# Side-chain swaps in a nanobody against a PqqD family protein

A site built from a strand and neighbouring helices poses a double chemical problem. The strand's backbone needs hydrogen-bond partners, while the helices present nonpolar side chains mixed with charged ones that are costly to strip of water. Here such a site belonged to a PqqD family protein from Bacillaceae, and the binder was a nanobody of 122 residues.

Target sequence: MTAFYKQAPDCETVEIDGEWMILHSGQFTITKLNETGGFCWSLLKDAHTLDELILSYQTEFKNTNLETKNELQCFLKELEKCGLIEHAV

Starting nanobody: DVQLVESGGGLVQPGGSLRLSCAASGFTSRILAMGWFRQAPGKEREFIGAIFVIFDMIWYAYSEKGRFTISRDNSKNTLYLQMNSLRPEDTAVYYCAASTGDGSPDLLYQYWGQGTLVTVSS

Folding the sequences together gives this model.
């Protein structure tokens, strides 16, 4: 079954000079990401599957690293553990 | 042998600073996250924050109100906790922890250090 992911509703995003920050007003937490993480996070303003994120990543960075699927999957798990994303139908 | 070894704890006066280190060695599985916890006498263990392997993601609980910074030496498998403006209520045993596995959103860390004592007292 294909899962869709999107940003949780209480998140605010700030980007300054390539540094990305997520403010979760409901949890009172702060998350920092590098530029690559910020790109992937920004895509999740709309619901996407893992396969769509992989394609977007590979297109943007022109990178066919065999580990890309695992890396993005782990990233989604990290975000989910932190309550920053939710599943969409 | 898998090891997490904390160092840098000690006695410090209120308003002071300490930098804790955690060296990871002996892991055969990929470390997905490393984090800092603390446990004050008579209290539940408290999560401070973590750094994740993917995209250098760093998550902080707000309880420290910006006084603590987590960082990592990308070449030495070493996690740091910089603690500033220390208060007596920061007195606790500080633990480094690591996660290598998949799990539910409430996944527990599988590997723990022995802890390093920080005492904040005048």
């Amino acid at each position: 079954m294909t899962a869709f992911y999107k940003q949780a509703p209480d998140c605010e995003t700030v980007e300054i000079d390539g540094e990305w920050m997520i403010l979760h007003s409901g949890q009172f937490t702060i998350t920092k990401l590098n530029e690559t993480g910020g790109f992937c996070w920004s895509l999740l303003k709309d619901a996407h599957t893992l396969d769509e994120l992989i394609l977007s990543y590979q297109t943007e960075f022109k990178n066919t690293n065999l580990e890309t699927k695992n890396e993005l999957q782990c990233f989604l798990k990290e975000l989910e553990k932190c309550g920053l994303i939710e599943h969409a139908v | 042998d898998v090891q997490l070894v904390e160092s840098g704890g000690g006695l410090v006066q209120p308003g002071g600073s300490l930098r804790l280190s955690c060296a990871a060695s002996g892991f055969t599985s990929r470390i997905l996250a490393m984090g800092w916890f603390r446990q004050a006498p008579g209290k539940e263990r408290e999560f401070i924050g973590a750094i994740f392997v993917i995209f250098d993601m760093i998550w902080y609980a707000y309880s420290e109100k910006g006084r603590f910074t987590i960082s990592r030496d990308n070449s030495k498998n070493t996690l740091y906790l910089q603690m500033n403006s220390l208060r007596p209520e920061d007195t606790a045993v500080y633990y480094c922890a690591a996660s290598t596995g998949d799990g539910s959103p409430d996944l527990l860390y599988q590997y723990w250090g022995q802890g390093t004592l920080v005492t904040v007292s005048s």

Every structure and binding outcome was computed, and nothing was measured. Residues are numbered sequentially along each chain, not by an antibody scheme. Each mutant was compared with its parent, the best design up to that point.

1. Y109F removed the hydroxyl from Tyr109, a CDR3 residue with no steady target contact. The mutant was predicted to bind less strongly than the parent, which was kept. It could not be placed reliably on the target, so contacts did not explain the loss. The hydroxyl may have supported the nanobody's own structure.

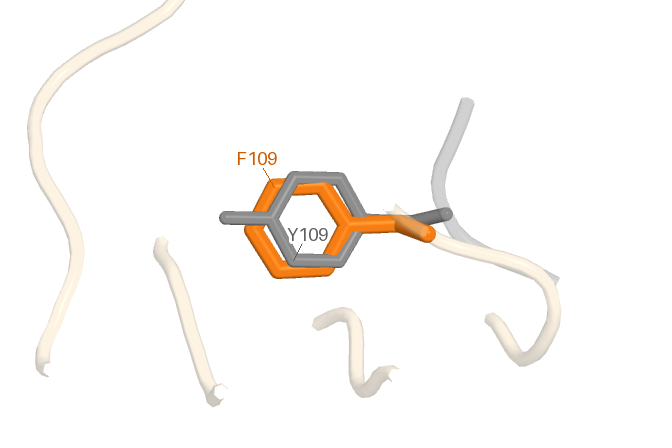
Y109F laid onto the parent's pose, with the old side chain gray and the new one orange; target residues, blue in close-ups, are too distant to appear. Dashes in these pictures mark polar contacts in a single prediction; only those that persist from model to model count as bonds in the text.

2. V53K put lysine in place of Val53 in CDR2, which had no persistent partner on the target. For predicted binding, the swap was inconsequential, and the parent stayed. Lys53 made no steady contact either, so its charge probably remained in water.

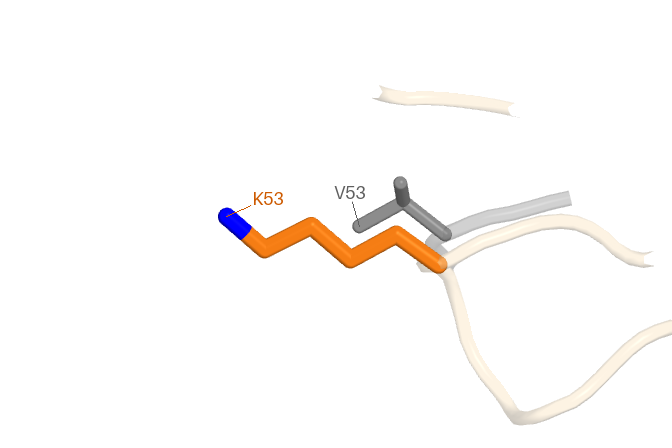
V53K, with no target residue near enough to draw.

3. F55P replaced Phe55 in CDR2, which lay against the target's helical Thr36, Gly37, Cys40, Leu72 and Phe75 and formed backbone hydrogen bonds with its Asn34. The computed result was a large regression from the parent, and the swap was dropped. No dependable pose emerged. Proline lacks both an aromatic ring and a backbone NH, and either loss could have mattered.

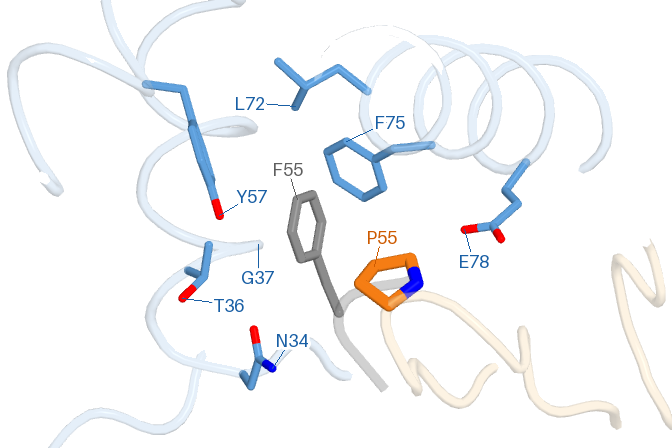
F55P laid onto the parent's pose, near target Asn34, Thr36, Gly37, Leu72 and Phe75.

4. F55Y added a hydroxyl to the same ring, beside target Gly37, Leu72 and Phe75. The swap sharply reduced predicted affinity and was not kept. The mutant's position on the target was uncertain. Burying a hydroxyl may have been costly in this particular parent.

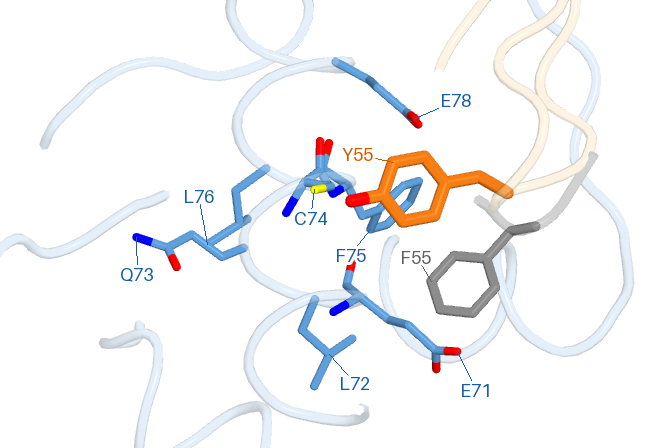
F55Y laid onto the parent's pose, near target Glu71, Leu72, Phe75 and Glu78.

5. F52L/M57K/D102L altered CDR2 and CDR3 together. Phe52 had rested on target Glu78 and Cys82, Met57 on target Thr31, Leu33, Leu79 and Cys82, and Asp102 had formed a salt bridge with target Lys77. The set amounted to a severe downgrade in modelled binding and was discarded. No reliable complex was obtained. A charge in methionine's largely nonpolar surroundings was a plausible cause, but the swaps were not separated.

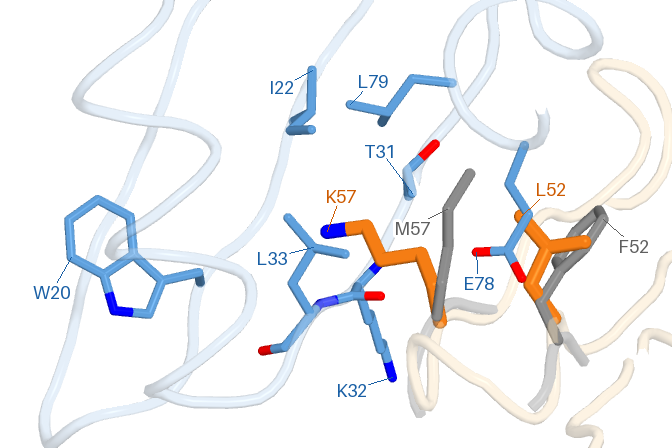
M57K and F52L laid onto the parent's pose, near target Thr31, Leu33, Glu78 and Leu79.

6. T28V/L32K/V53K changed Thr28 and Leu32 in CDR1 and Val53 in CDR2. Only Leu32 had reached the target, grazing its Glu78. The mutant was predicted to bind more strongly and became the parent. None of the new side chains made a steady contact, leaving the gain unexplained. Added positive charge might have complemented target Glu71 and Glu78 at a distance, although V53K alone had been neutral.

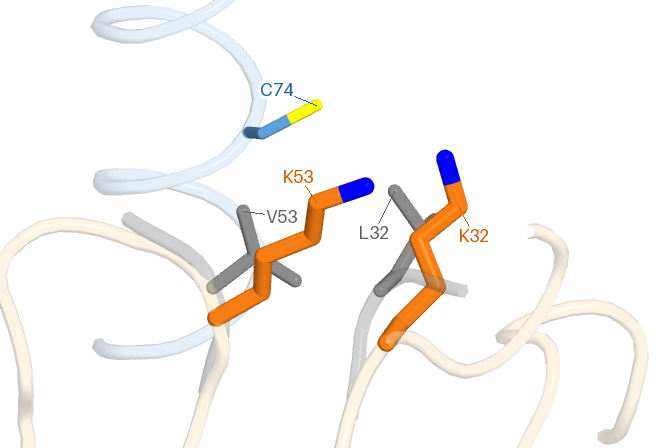
L32K and V53K, with target Cys74.

7. F55Y/W59L/G103V replaced Phe55, which lay against the target helices; Trp59 in CDR2, which touched target Thr29 and Cys82 and hydrogen-bonded to the former; and Gly103 in CDR3, which brushed target Lys81. For predicted binding, the combination was beneficial, and it was carried forward. Tyr55 kept phenylalanine's contacts, Leu59 kept only the packing on Thr29, and Val103 still just reached Lys81. Since F55Y alone had fared badly, its effect apparently depended on the surrounding sequence, and this comparison could credit no single swap.

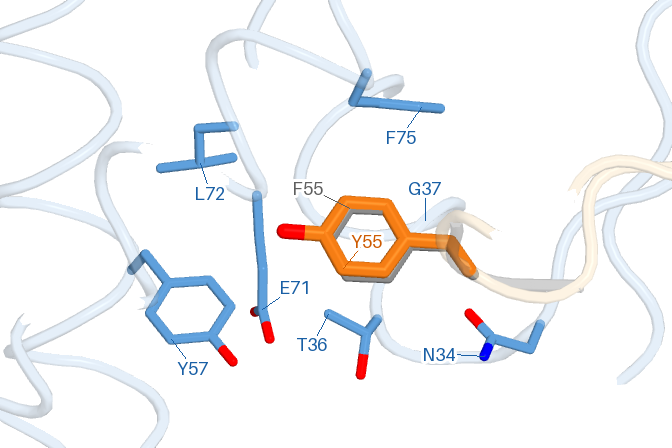
F55Y, with target Asn34, Thr36, Gly37, Leu72 and Phe75.

8. Y55S removed the ring of Tyr55, a residue that contacted target Thr36, Gly37, Leu72 and Phe75 and bonded through the backbone with Asn34. The prediction was a steep regression from the parent, which was retained. The nanobody adopted a different pose, with Ser55 hydrogen-bonded to target Tyr57 and Glu71. Serine was probably too small to anchor the original arrangement.

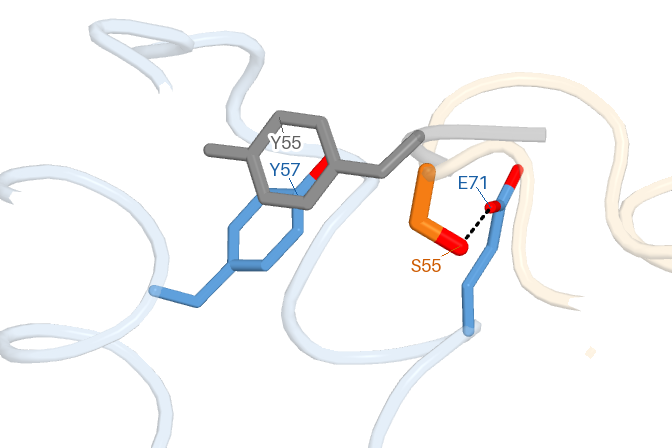
Y55S with the parent laid onto the new pose, beside target Tyr57 and Glu71.

9. M57K exchanged the binder's Met57, then touching target Thr31, Leu33 and Glu78, for lysine. The swap greatly reduced computed affinity and was rejected. The mutant had no well-defined pose. Both side chains are long and flexible, so the likely penalty was burial of lysine's charge near Leu33.

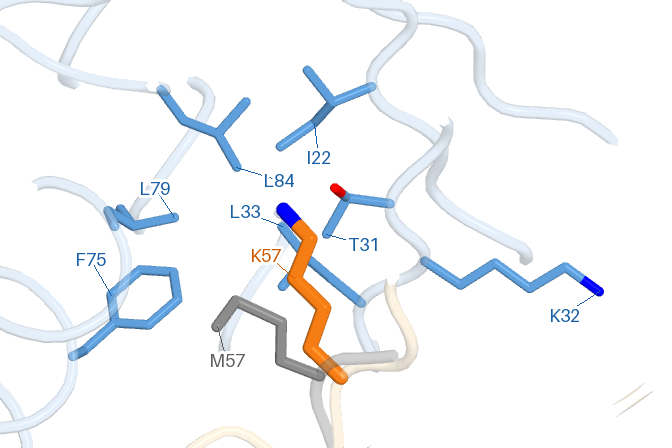
M57K laid onto the parent's pose, near target Thr31, Leu33, Phe75 and Leu79.

10. Y55F/D56S/I58P fell entirely within CDR2. Tyr55 sat against the target helices, Asp56 skimmed target Lys32 and Asn34, and Ile58 paired its backbone with that of target Lys32. This was a major downgrade in expected binding, and the parent stood. No trustworthy pose was found. Proline cannot donate a backbone hydrogen bond and may have disrupted the strand pairing, though the other swaps could have contributed.

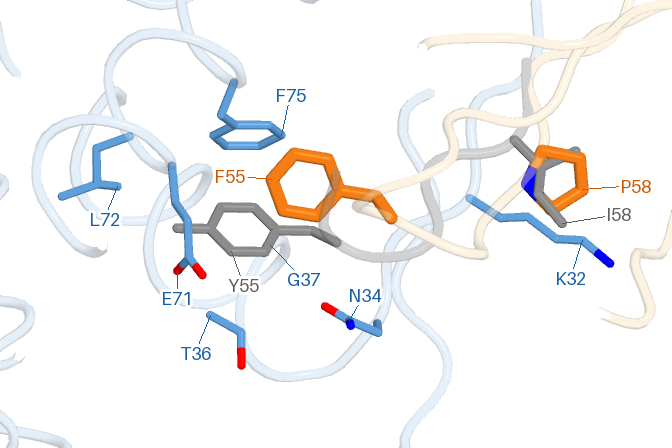
Y55F and I58P laid onto the parent's pose, near target Lys32, Asn34, Leu72 and Phe75.

11. L59W restored tryptophan where Leu59 touched only target Thr29. The mutant was predicted to bind more strongly than the parent and replaced it. Trp59 regained its hydrogen bond to Thr29 and its packing on target Cys82, suggesting that the indole supplied reach and a donor that leucine lacked. Elsewhere, binder Ile54 met target Glu78 and binder Met57 met target Leu79, while Tyr55 lost its backbone-to-backbone bond with target Asn34.

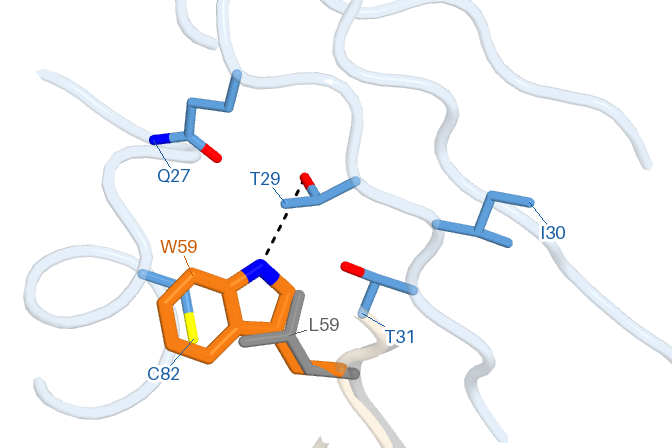
L59W, with target Gln27, Thr29, Thr31 and Cys82.

12. S99L enlarged Ser99, a CDR3 residue with no lasting target contact. For modelled binding, the swap was very harmful, and it was left behind. Leu99 also stayed clear of the target, but binder Tyr55 lost its packing on target Leu72. The contacts explained little of so large a loss, although extra bulk may have displaced the binding loops.

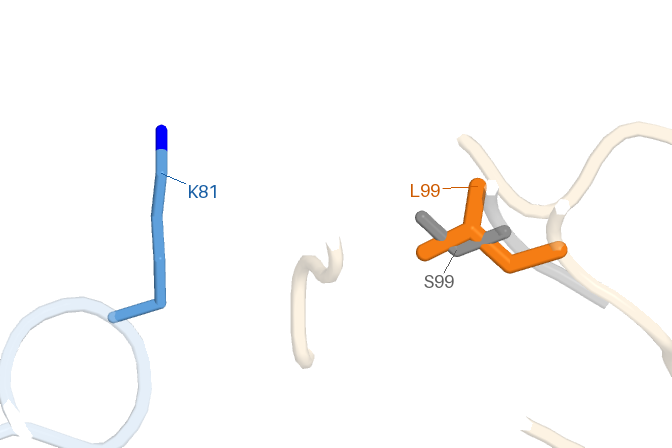
S99L, with target Lys81.

13. V103G returned glycine to CDR3 in place of Val103, which made no steady target contact in this parent. The computed outcome was a large regression, so valine stayed. Gly103 made no steady contact either, and binder Ile54 and Tyr55 lost their packing on target Glu78 and Leu72, respectively. The effect seemed indirect, perhaps arising from a more flexible loop.

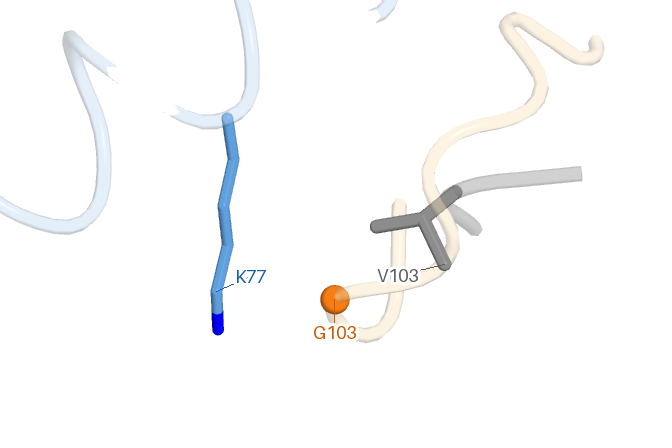
V103G with the parent laid onto the new pose, beside target Lys77.

14. Y55W enlarged the ring of Tyr55, which lay on target Thr36, Gly37, Glu71, Leu72 and Phe75 and had a backbone hydrogen bond to Asn34. The swap enhanced predicted affinity and was kept. Trp55 preserved those contacts and also reached target Cys40 and Tyr57, so the indole probably filled the space between the helices more completely. Binder Asp102 gained a backbone hydrogen bond to target Lys81, while Trp59 lost its hydrogen bond to target Thr29.

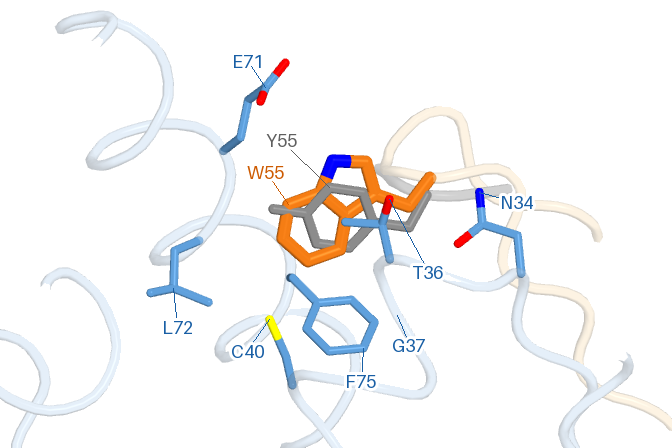
Y55W, with target Asn34, Gly37, Cys40, Leu72 and Phe75.

15. V103F placed an aromatic ring where Val103 only grazed target Lys81. It counted as an upgrade to predicted binding and gave the new parent. Phe103 lay against Lys81 and made a backbone hydrogen bond to it, as Asp102 lost its own. Lysine's hydrocarbon stem probably offered the ring a useful surface. Binder Ile54 also gained a backbone hydrogen bond to target Glu78, and Met57 reached target Phe75.

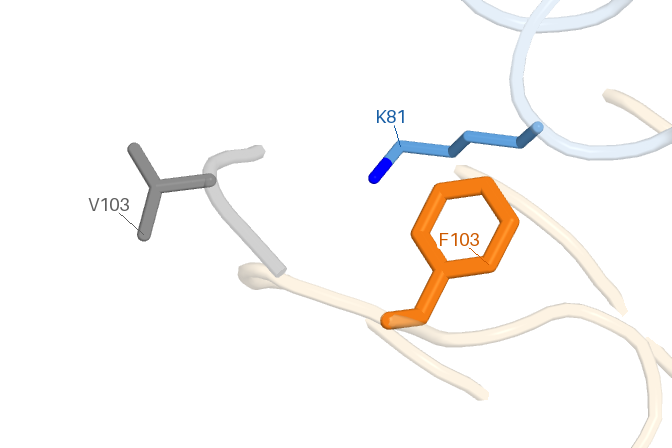
V103F with the parent laid onto the new pose, beside target Lys81.

16. K53I removed the charge of Lys53 in CDR2, which lightly touched target Glu78. The mutant was expected to bind less strongly than the parent and was set aside. Ile53 had no steady contact, and neighbouring Ile54 lost both its packing and its hydrogen bond with Glu78. Lysine may have helped hold the loop near that acid in this parent, although it had offered no advantage over valine in the starting design.

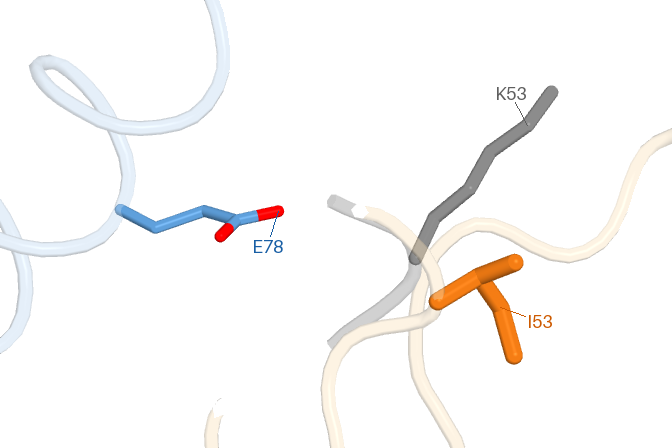
K53I, with target Glu78.

17. P105S replaced Pro105 in CDR3, which rested on target Lys81 and Cys82. For computed binding, the swap was harmful, and proline was retained. Ser105 made no steady contact, and binder Met57 lost its packing on target Phe75. The proline ring probably provided both a nonpolar surface and a restraint on the loop.

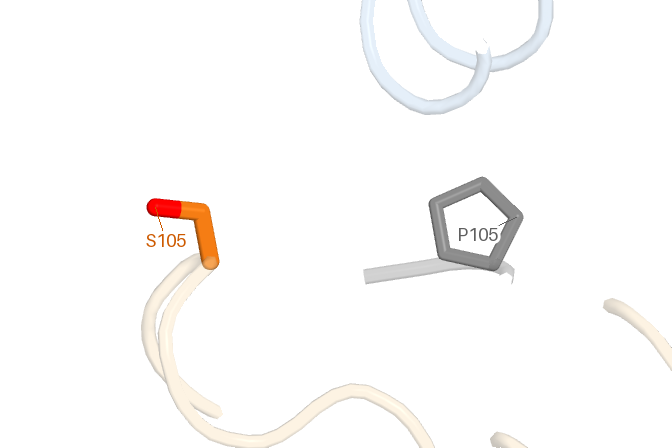
P105S with the parent laid onto the new pose and no target residue near enough to draw.

The best design overall was mutant 15, which carried T28V/L32K/V53K/F55W/G103F relative to the start. It was predicted to bind far better than the starting nanobody, and its interface was modelled with confidence.

Final nanobody: DVQLVESGGGLVQPGGSLRLSCAASGFVSRIKAMGWFRQAPGKEREFIGAIFKIWDMIWYAYSEKGRFTISRDNSKNTLYLQMNSLRPEDTAVYYCAASTGDFSPDLLYQYWGQGTLVTVSS

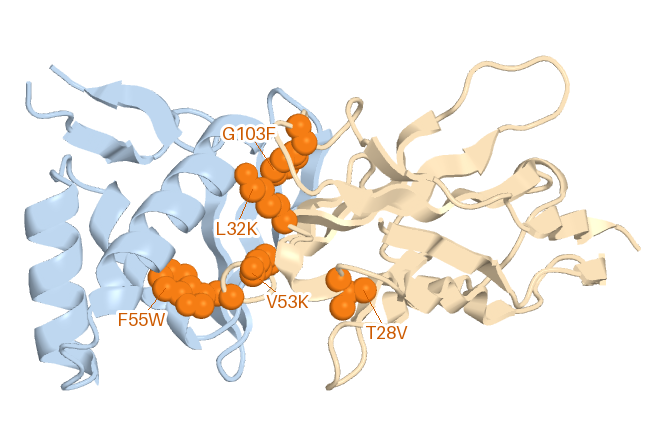
The whole final complex, with the target pale blue, the binder pale orange and the side chains that differ from the start as orange spheres.

Against this target, the predictions favored an interface carried mainly by CDR2. Binder position 55 did best with tryptophan, reaching from target Gly37 and Cys40 to Leu72 and Phe75. Proline and serine did very poorly there, and tyrosine depended on context. Position 57 favored uncharged methionine over lysine beside target Leu33 and Leu79, and position 59 favored tryptophan over leucine against target Thr29 and Cys82. Binder Phe52 and Ile54 added nonpolar packing around target Glu78, while Ile58 and framework Tyr60 paired their backbones with target Lys32 and Ile30, making proline a likely liability along that stretch.

In CDR3, the predictions favored phenylalanine at 103 against target Lys81 and proline at 105 against Lys81 and Cys82, with Asp102 supplying a salt bridge to the same lysine. They disfavored glycine at 103, serine at 105 and, in CDR2, isoleucine in place of Lys53. They also disfavored leucine for Ser99 and phenylalanine for Tyr109, so even binder residues with no steady target contact could not be assumed free to change.